Refining a minibinder against a Schistocerca trypsin-like protein

How can a small protein grip a surface made mostly of loops, where aromatic rings, exposed backbone and charged groups lie side by side? Each needs a different partner, and any polar group that gives up water needs something in return. This is the problem a 67-residue minibinder faces on a trypsin-1-like protein from Schistocerca. All structures and outcomes here are computed predictions, and none comes from an assay.

Target, possibly one domain of the protein: NQGLPIFIALYLLTKSSTGARPGEETDCSSMTMRVLRVLPLLCLMAASSALPHGARIVNGSDASIEDYPWMAVIQYRSDIKCSGTIISDTWVLTNAACVQKFEPTDYWVRVGTADRTSGGLLYNVTRNEYNHKFSSKKRDYDVGAVQIDGTFTFTDSVQPITLSTEAPPDGALVTAMGWGTLWNGGYPAEVLQAVYLYVVNWDECSEVDIYSGKLTERQFCAGWSGGGKGTCGRDKGGPAVLNGVQVGITSWSNGCAMPGYPSIFTSIVQVRDWITETTGV

Starting binder: MIKVKPEEIGFYINGEYNAQNYVSPEEVELTLKSVRYQVDNLYDDYDGVENIEIRVGDDLFAFIPAE

A model of the two together, with the target as the first chain:
Amino acid sequence: NQGLPIFIALYLLTKSSTGARPGEETDCSSMTMRVLRVLPLLCLMAASSALPHGARIVNGSDASIEDYPWMAVIQYRSDIKCSGTIISDTWVLTNAACVQKFEPTDYWVRVGTADRTSGGLLYNVTRNEYNHKFSSKKRDYDVGAVQIDGTFTFTDSVQPITLSTEAPPDGALVTAMGWGTLWNGGYPAEVLQAVYLYVVNWDECSEVDIYSGKLTERQFCAGWSGGGKGTCGRDKGGPAVLNGVQVGITSWSNGCAMPGYPSIFTSIVQVRDWITETTGV
Amino acid sequence: MIKVKPEEIGFYINGEYNAQNYVSPEEVELTLKSVRYQVDNLYDDYDGVENIEIRVGDDLFAFIPAE
């Protein structure tokens, strides 16, 4: 019913601020109240709040860190900047745009937790590296890496991922993961998300209107033709994974999960020489 | 905070349309705080960005000039 203010209730309801509360019964069920009499209404509200919450990444699923123990949050000034992957006891792989413009001393790496805001272990960063063929205009060679101060201690929640030696085949189902936003303009996810995406034929992707003339051989595309699943802001730097190995690095897309606009990934195999030269991996 | 369909949210860089969202009948939240995550990404990752507009359909939601 709408006659009663939702919070209730209030108001009849309150007391003298001289330190005594009138017997409310007043006490409105509303406030101190846990009051049994309003529980049916609150249950209706609670029932509505039990509806499925929106997915994260666009239309992904909550993931545990033990299933994806290579995942790292790359933080700049105490908030997520990018996702990344542990590739050795000191290096986290990411994209070039994540690290290109800022000093390593402003970065931290969080590992060992699916919650980007807490838990796990935090490490300072001592080195930022990126492939210097990358430019913001081209977004080609979008690969970078950060080195932590110290070394990772590997556990069930902290493990490196193996880098692929082969490009993913057309139609392969890769898993993209990260803490990125659910829509362009939204907040990043608090809990790690994962979503399955189909690898799109390179020639077909290169003919998509916005991508025409911009897609290079260092990139591949993955998504759903009808849209609705994909990567979004702050997923950049995270992996595309096929059969337990990393095949790609999230780079960019036209919008988020738009029909006809798959996500674009840096191809690990096509930048592998740089990764080995830079990190030894 | 407003509730909008995701495909109604448009980002414009230097006055030119840049990006959209997936199509859905379900509305999502848009706030001045949440858009900063993408705005900062656009300013940090691309050269020559002088301003960013966010529109909902044809209506201006926010205008964020370079600092």

Mutations always refer to the binder, and each candidate is made from, and compared with, the best design so far.

1. E29V changes a strand residue whose backbone hydrogen-bonds to target W183. The variant is predicted to be the weaker binder. V29 only grazes W183 and the bond is gone, although binder Q38 gains one to target N184. The lost bond may matter, but the contacts do not show why changing the side chain disturbs it.

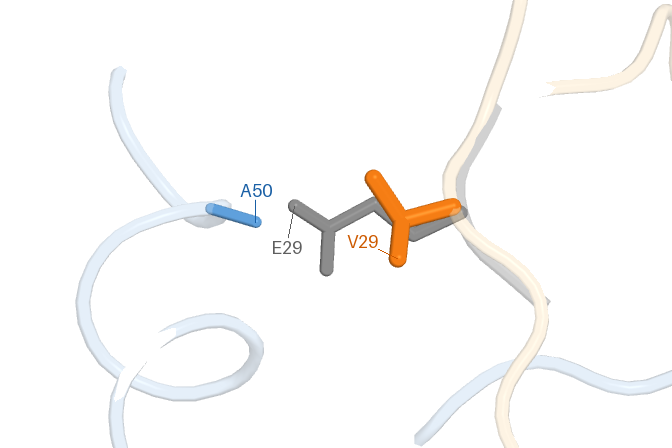
E29V near target A50, with the old binder overlaid on the new pose; close-ups show old side chains in gray, new ones in orange and target residues in blue. Here and below, any dashes link polar atoms that lie close in one sampled model; the text counts only contacts that most of the models share.

2. Y22K/Q38R/E50K adds positive charge at three positions. Loop residue Y22 lies against target V58, W183 and A257 and shares a backbone hydrogen bond with C256. Helical Q38 touches target N184, while E50, in a loop, has no lasting contact. The computed verdict is a large loss. No reliable binding mode emerges. Losing the ring could be responsible, as could adding positive charge at a site bearing lysines and arginines.

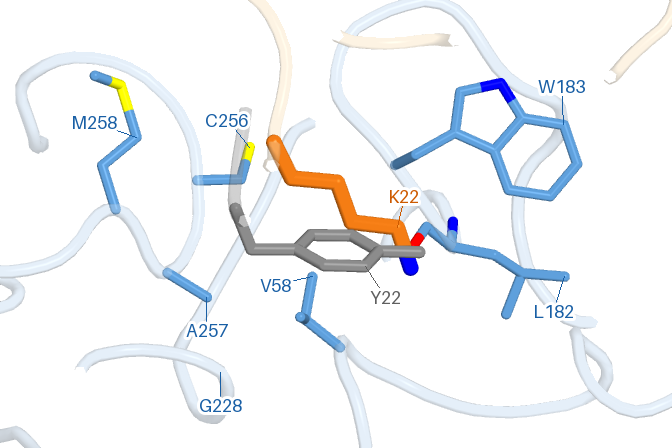
Y22K with target V58, L182, W183, G228, C256, A257 and M258.

3. F11L/L30F/K33R alters two strand residues and a helical one. F11 rests on target N184 and G185, L30 on G185, and K33 on Y187. The mutant should bind far less avidly than the best design so far. Its placement on the target is uncertain. Exchanging phenylalanine and leucine preserves hydrophobicity but changes shape, which may suit this loop poorly, though no single mutation can be blamed.

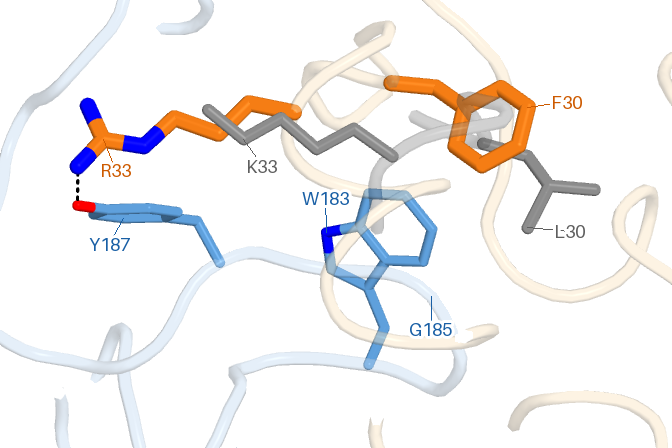
K33R and L30F with target W183, G185 and Y187.

4. E29I puts isoleucine at the strand position whose backbone bonds to target W183. This variant is modelled as much the weaker binder. It has no dependable pose. Both valine and isoleucine generally suit strands, so glutamate may offer something, perhaps solvation or charge, that the contacts do not reveal.

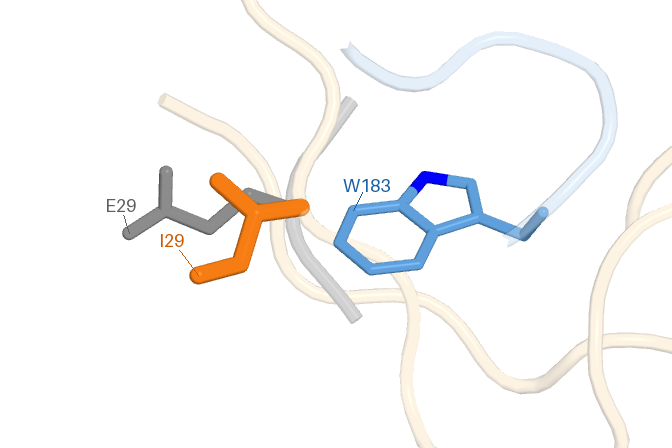
E29I beside target W183, with the variant overlaid on the earlier pose.

5. A19F/K33H/D44V changes loop residue A19, which brushes target N184, N254 and G255, and two helix residues. K33 lies on target Y187, while D44 forms a salt bridge with K81, touches F102 and bonds through its backbone to K101. The predicted verdict is a loss. F19 still makes only glancing contact, and H33 adds a hydrogen bond to Y187. V44 touches K101 and keeps the backbone bond, but gives up K81 and F102. Binder N41 also loses its hydrogen bond to target K236. Removing the salt bridge is a plausible cost, though it is not tested alone.

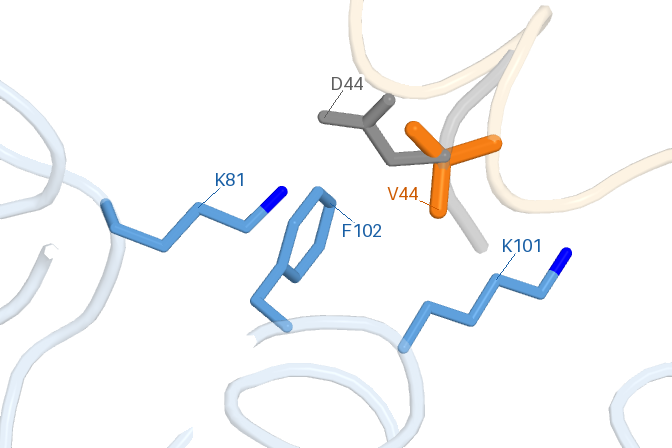
D44V with target K81, K101 and F102.

6. N21K/Y22V/E29D changes three residues that meet target W183. Loop residue N21 also touches target N184 and bonds to its backbone, Y22 also reaches V58, C256 and A257, and E29 contributes its backbone bond. The mutant is expected to bind far less avidly. No convincing complex forms in the model. Disturbing several neighbors of one tryptophan may undo the fit, but their individual roles remain unresolved.

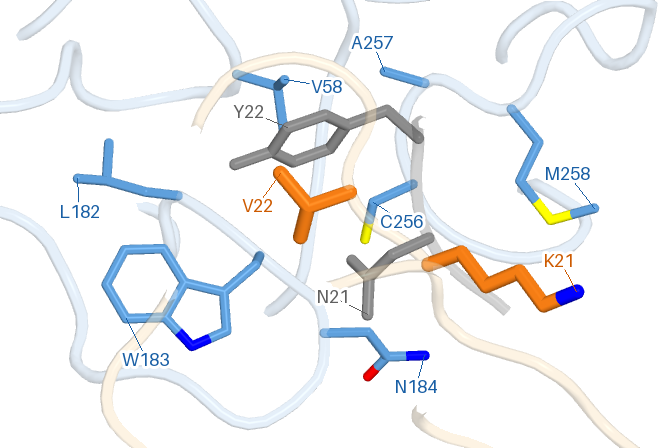
Y22V and N21K overlaid on the earlier pose, with target V58, L182, W183, N184, C256, A257 and M258.

7. F11V shrinks the strand residue covering target N184 and G185. The variant is predicted to be a far weaker binder. It finds no well-defined position, and here one mutation accounts for the result. Glycine leaves backbone exposed for a flat ring to lie on, and valine is probably too short to replace that contact.

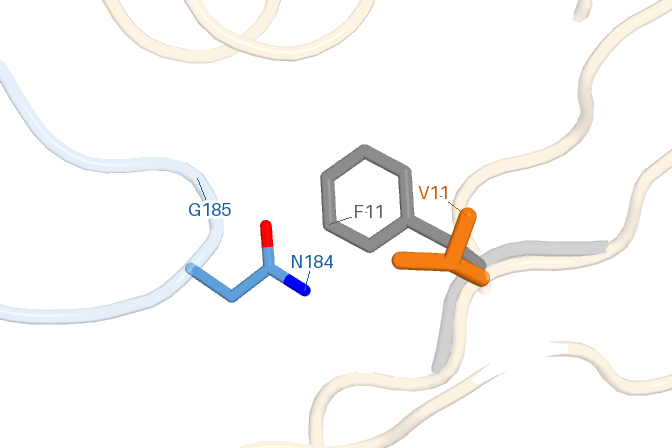
F11V overlaid on the earlier pose, with target N184 and G185.

8. Y37V replaces a helix tyrosine that nestles among target D79, Y187, P188 and R234, hydrogen-bonding to D79 and, through its own backbone, to R234. The computed result is a large loss. V37 retains P188 and R234 but reaches neither D79 nor Y187. The binder shifts, gaining a bond from Q38 to target N184 while losing its E29–W183, V35–G185 and D44–F102 contacts (binder residues first). Tyrosine's reach and hydroxyl probably help seat the whole helix.

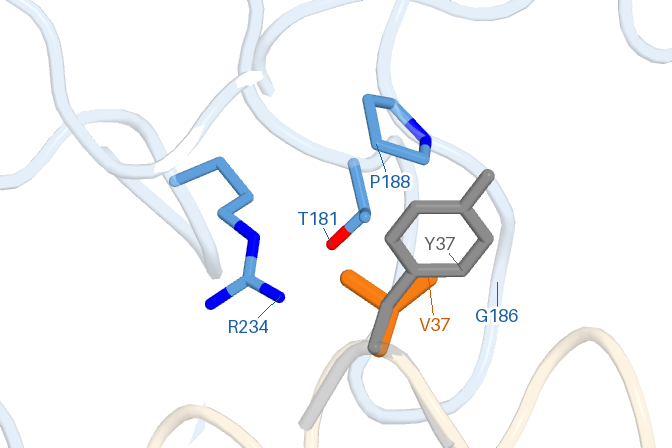
Y37V with target T181, G186, P188 and R234, the old binder overlaid on the new pose.

9. F11T puts a small polar residue in place of the ring over target N184 and G185. The mutant should bind much less avidly. Again the model cannot place it with confidence. Threonine and valine have similar shapes but different polarity, so the missing ring is the likelier common cause.

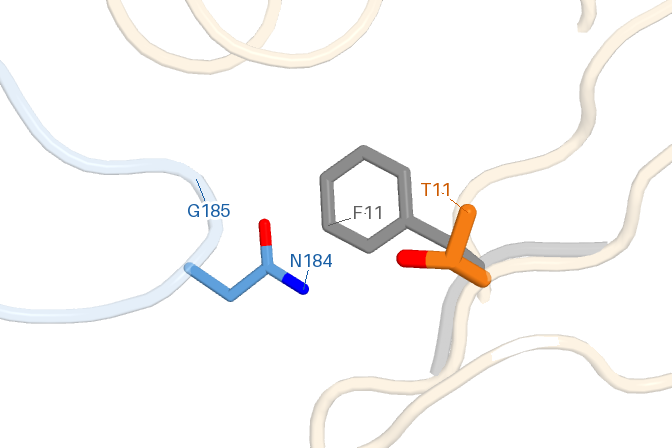
F11T beside target N184 and G185, overlaid on the earlier pose.

10. N41D turns a helix amide, hydrogen-bonded to target K236, into a carboxylate. The variant is predicted to be the stronger binder and becomes the best design so far. D41 forms salt bridges with target K81, R234 and K236 and also rests against R234. With almost no change in size, it likely gains by placing negative charge within reach of a basic cluster.

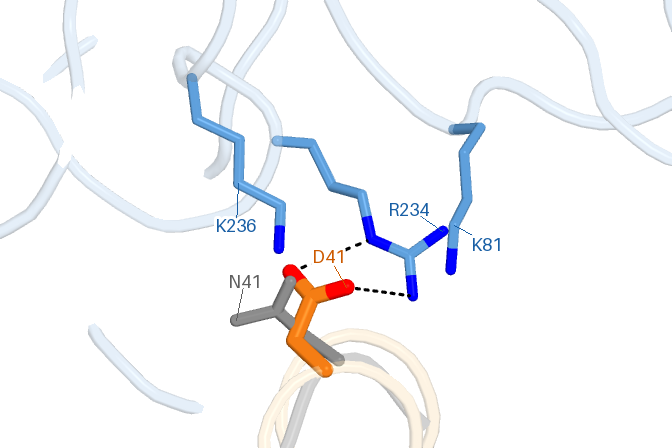
N41D with target K81, R234 and K236.

11. F11M/V28T/E29Y, made with D41 in place, changes three strand residues. F11 covers target N184 and G185, V28 touches W183, and E29 bonds to W183 through its backbone. The predicted verdict is a large loss. Neither M11 nor Y29 holds a lasting contact. T28 keeps touching W183 and adds a hydrogen bond, binder P6 meets W183, and Q38 bonds to N184. However, the binder's Y22 loses its bond to C256 and D41 its bridge to K81. The new contacts apparently cannot offset these losses.

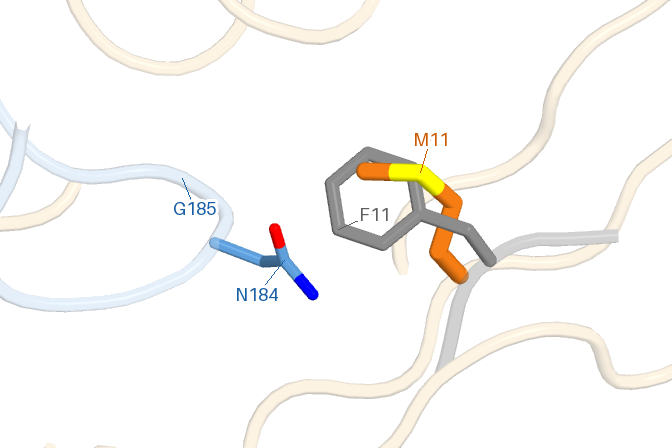
F11M with target N184 and G185.

12. Y22L/Y37L/Y43F replaces three tyrosines. Y22 sits against target V58, W183 and A257, Y37 bonds to D79 and lies among Y187, P188 and R234, and helical Y43 just skims K101. The mutant is expected to bind far less avidly. No trustworthy pose results. Like valine, leucine at 37 lacks both ring and hydroxyl, though the other mutations may contribute.

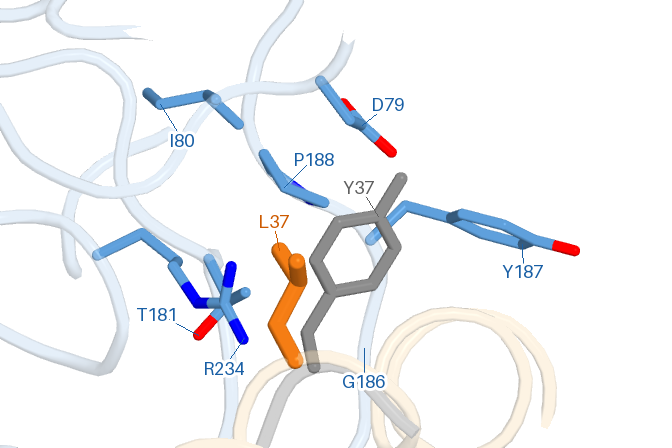
Y37L overlaid on the earlier pose, with target D79, I80, T181, G186, Y187, P188 and R234.

13. Y22S/E29Y/S34Y changes Y22 and E29, both partners of target W183, and helical S34, which bonds to the target's G185 backbone and touches G186 and Y187. The variant is modelled as a much weaker binder. Its binding mode is unresolved. Tyrosine may be too bulky where serine fits against the loop, but the accompanying mutations could explain the result too.

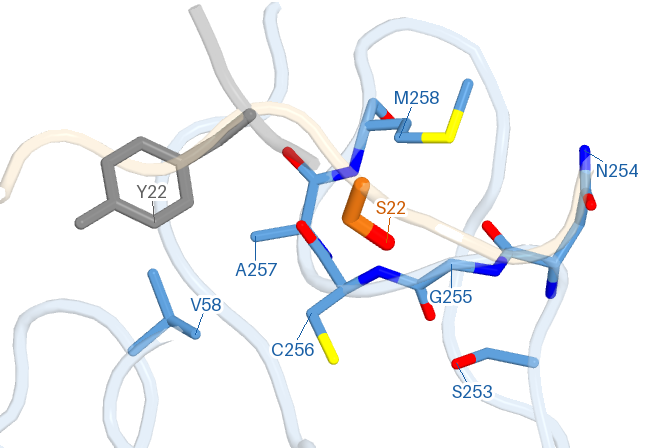
Y22S overlaid on the earlier pose, with target V58, S253, N254, G255, C256, A257 and M258.

14. L30I/Q38E/D45E changes strand residue L30, on target G185, and two helix residues: Q38, on N184, and D45, salt-bridged to K236. The computed verdict is a gain, and all three mutations are kept. The pose shifts, with I30 and E38 retaining their partners. E45 keeps K236, adds a salt bridge to R139, touches A97 and bonds through its backbone to S136, while binder Y46 no longer lies against R139. Glutamate's longer reach and the extra negative charge at 38 may both help, but their effects are not separated.

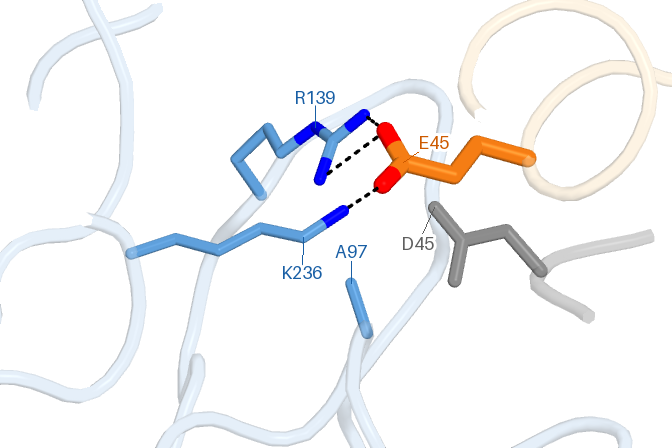
D45E with target A97, R139 and K236.

The best design overall carries L30I/Q38E/N41D/D45E. It is predicted to bind far better than the start, with a confidently modelled interface.

Final binder: MIKVKPEEIGFYINGEYNAQNYVSPEEVEITLKSVRYEVDDLYDEYDGVENIEIRVGDDLFAFIPAE

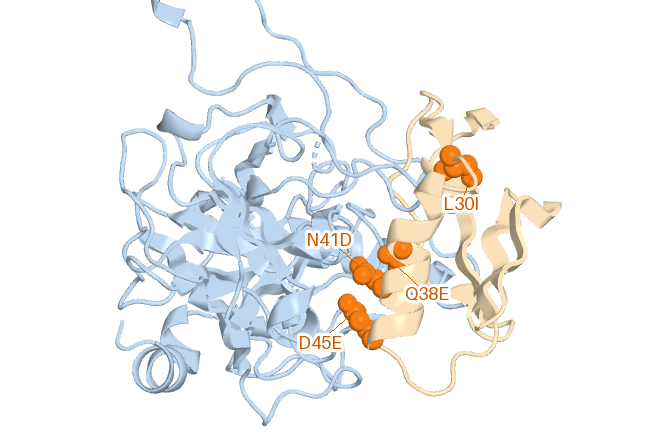
The final complex, with the target pale blue, the binder pale orange and side chains that differ from the start as orange spheres.

The predictions favor an acidic helix face, with binder D41, D44 and E45 meeting target K81, R139, R234 and K236. D41 has the clearest support, while E38, E45 and I30 are supported only as a group. They also favor aromatic side chains at binder F11, over target N184 and G185, and at Y37, whose hydroxyl can reach target D79. Binder N21, Y22 and small S34 look worth keeping for their fit against the target's loops, although none is changed alone. Avoid shrinking F11 or Y37 and replacing E29 with a branched hydrophobic residue. On less direct evidence, also avoid adding positive charge or removing acids that face the target's basic cluster.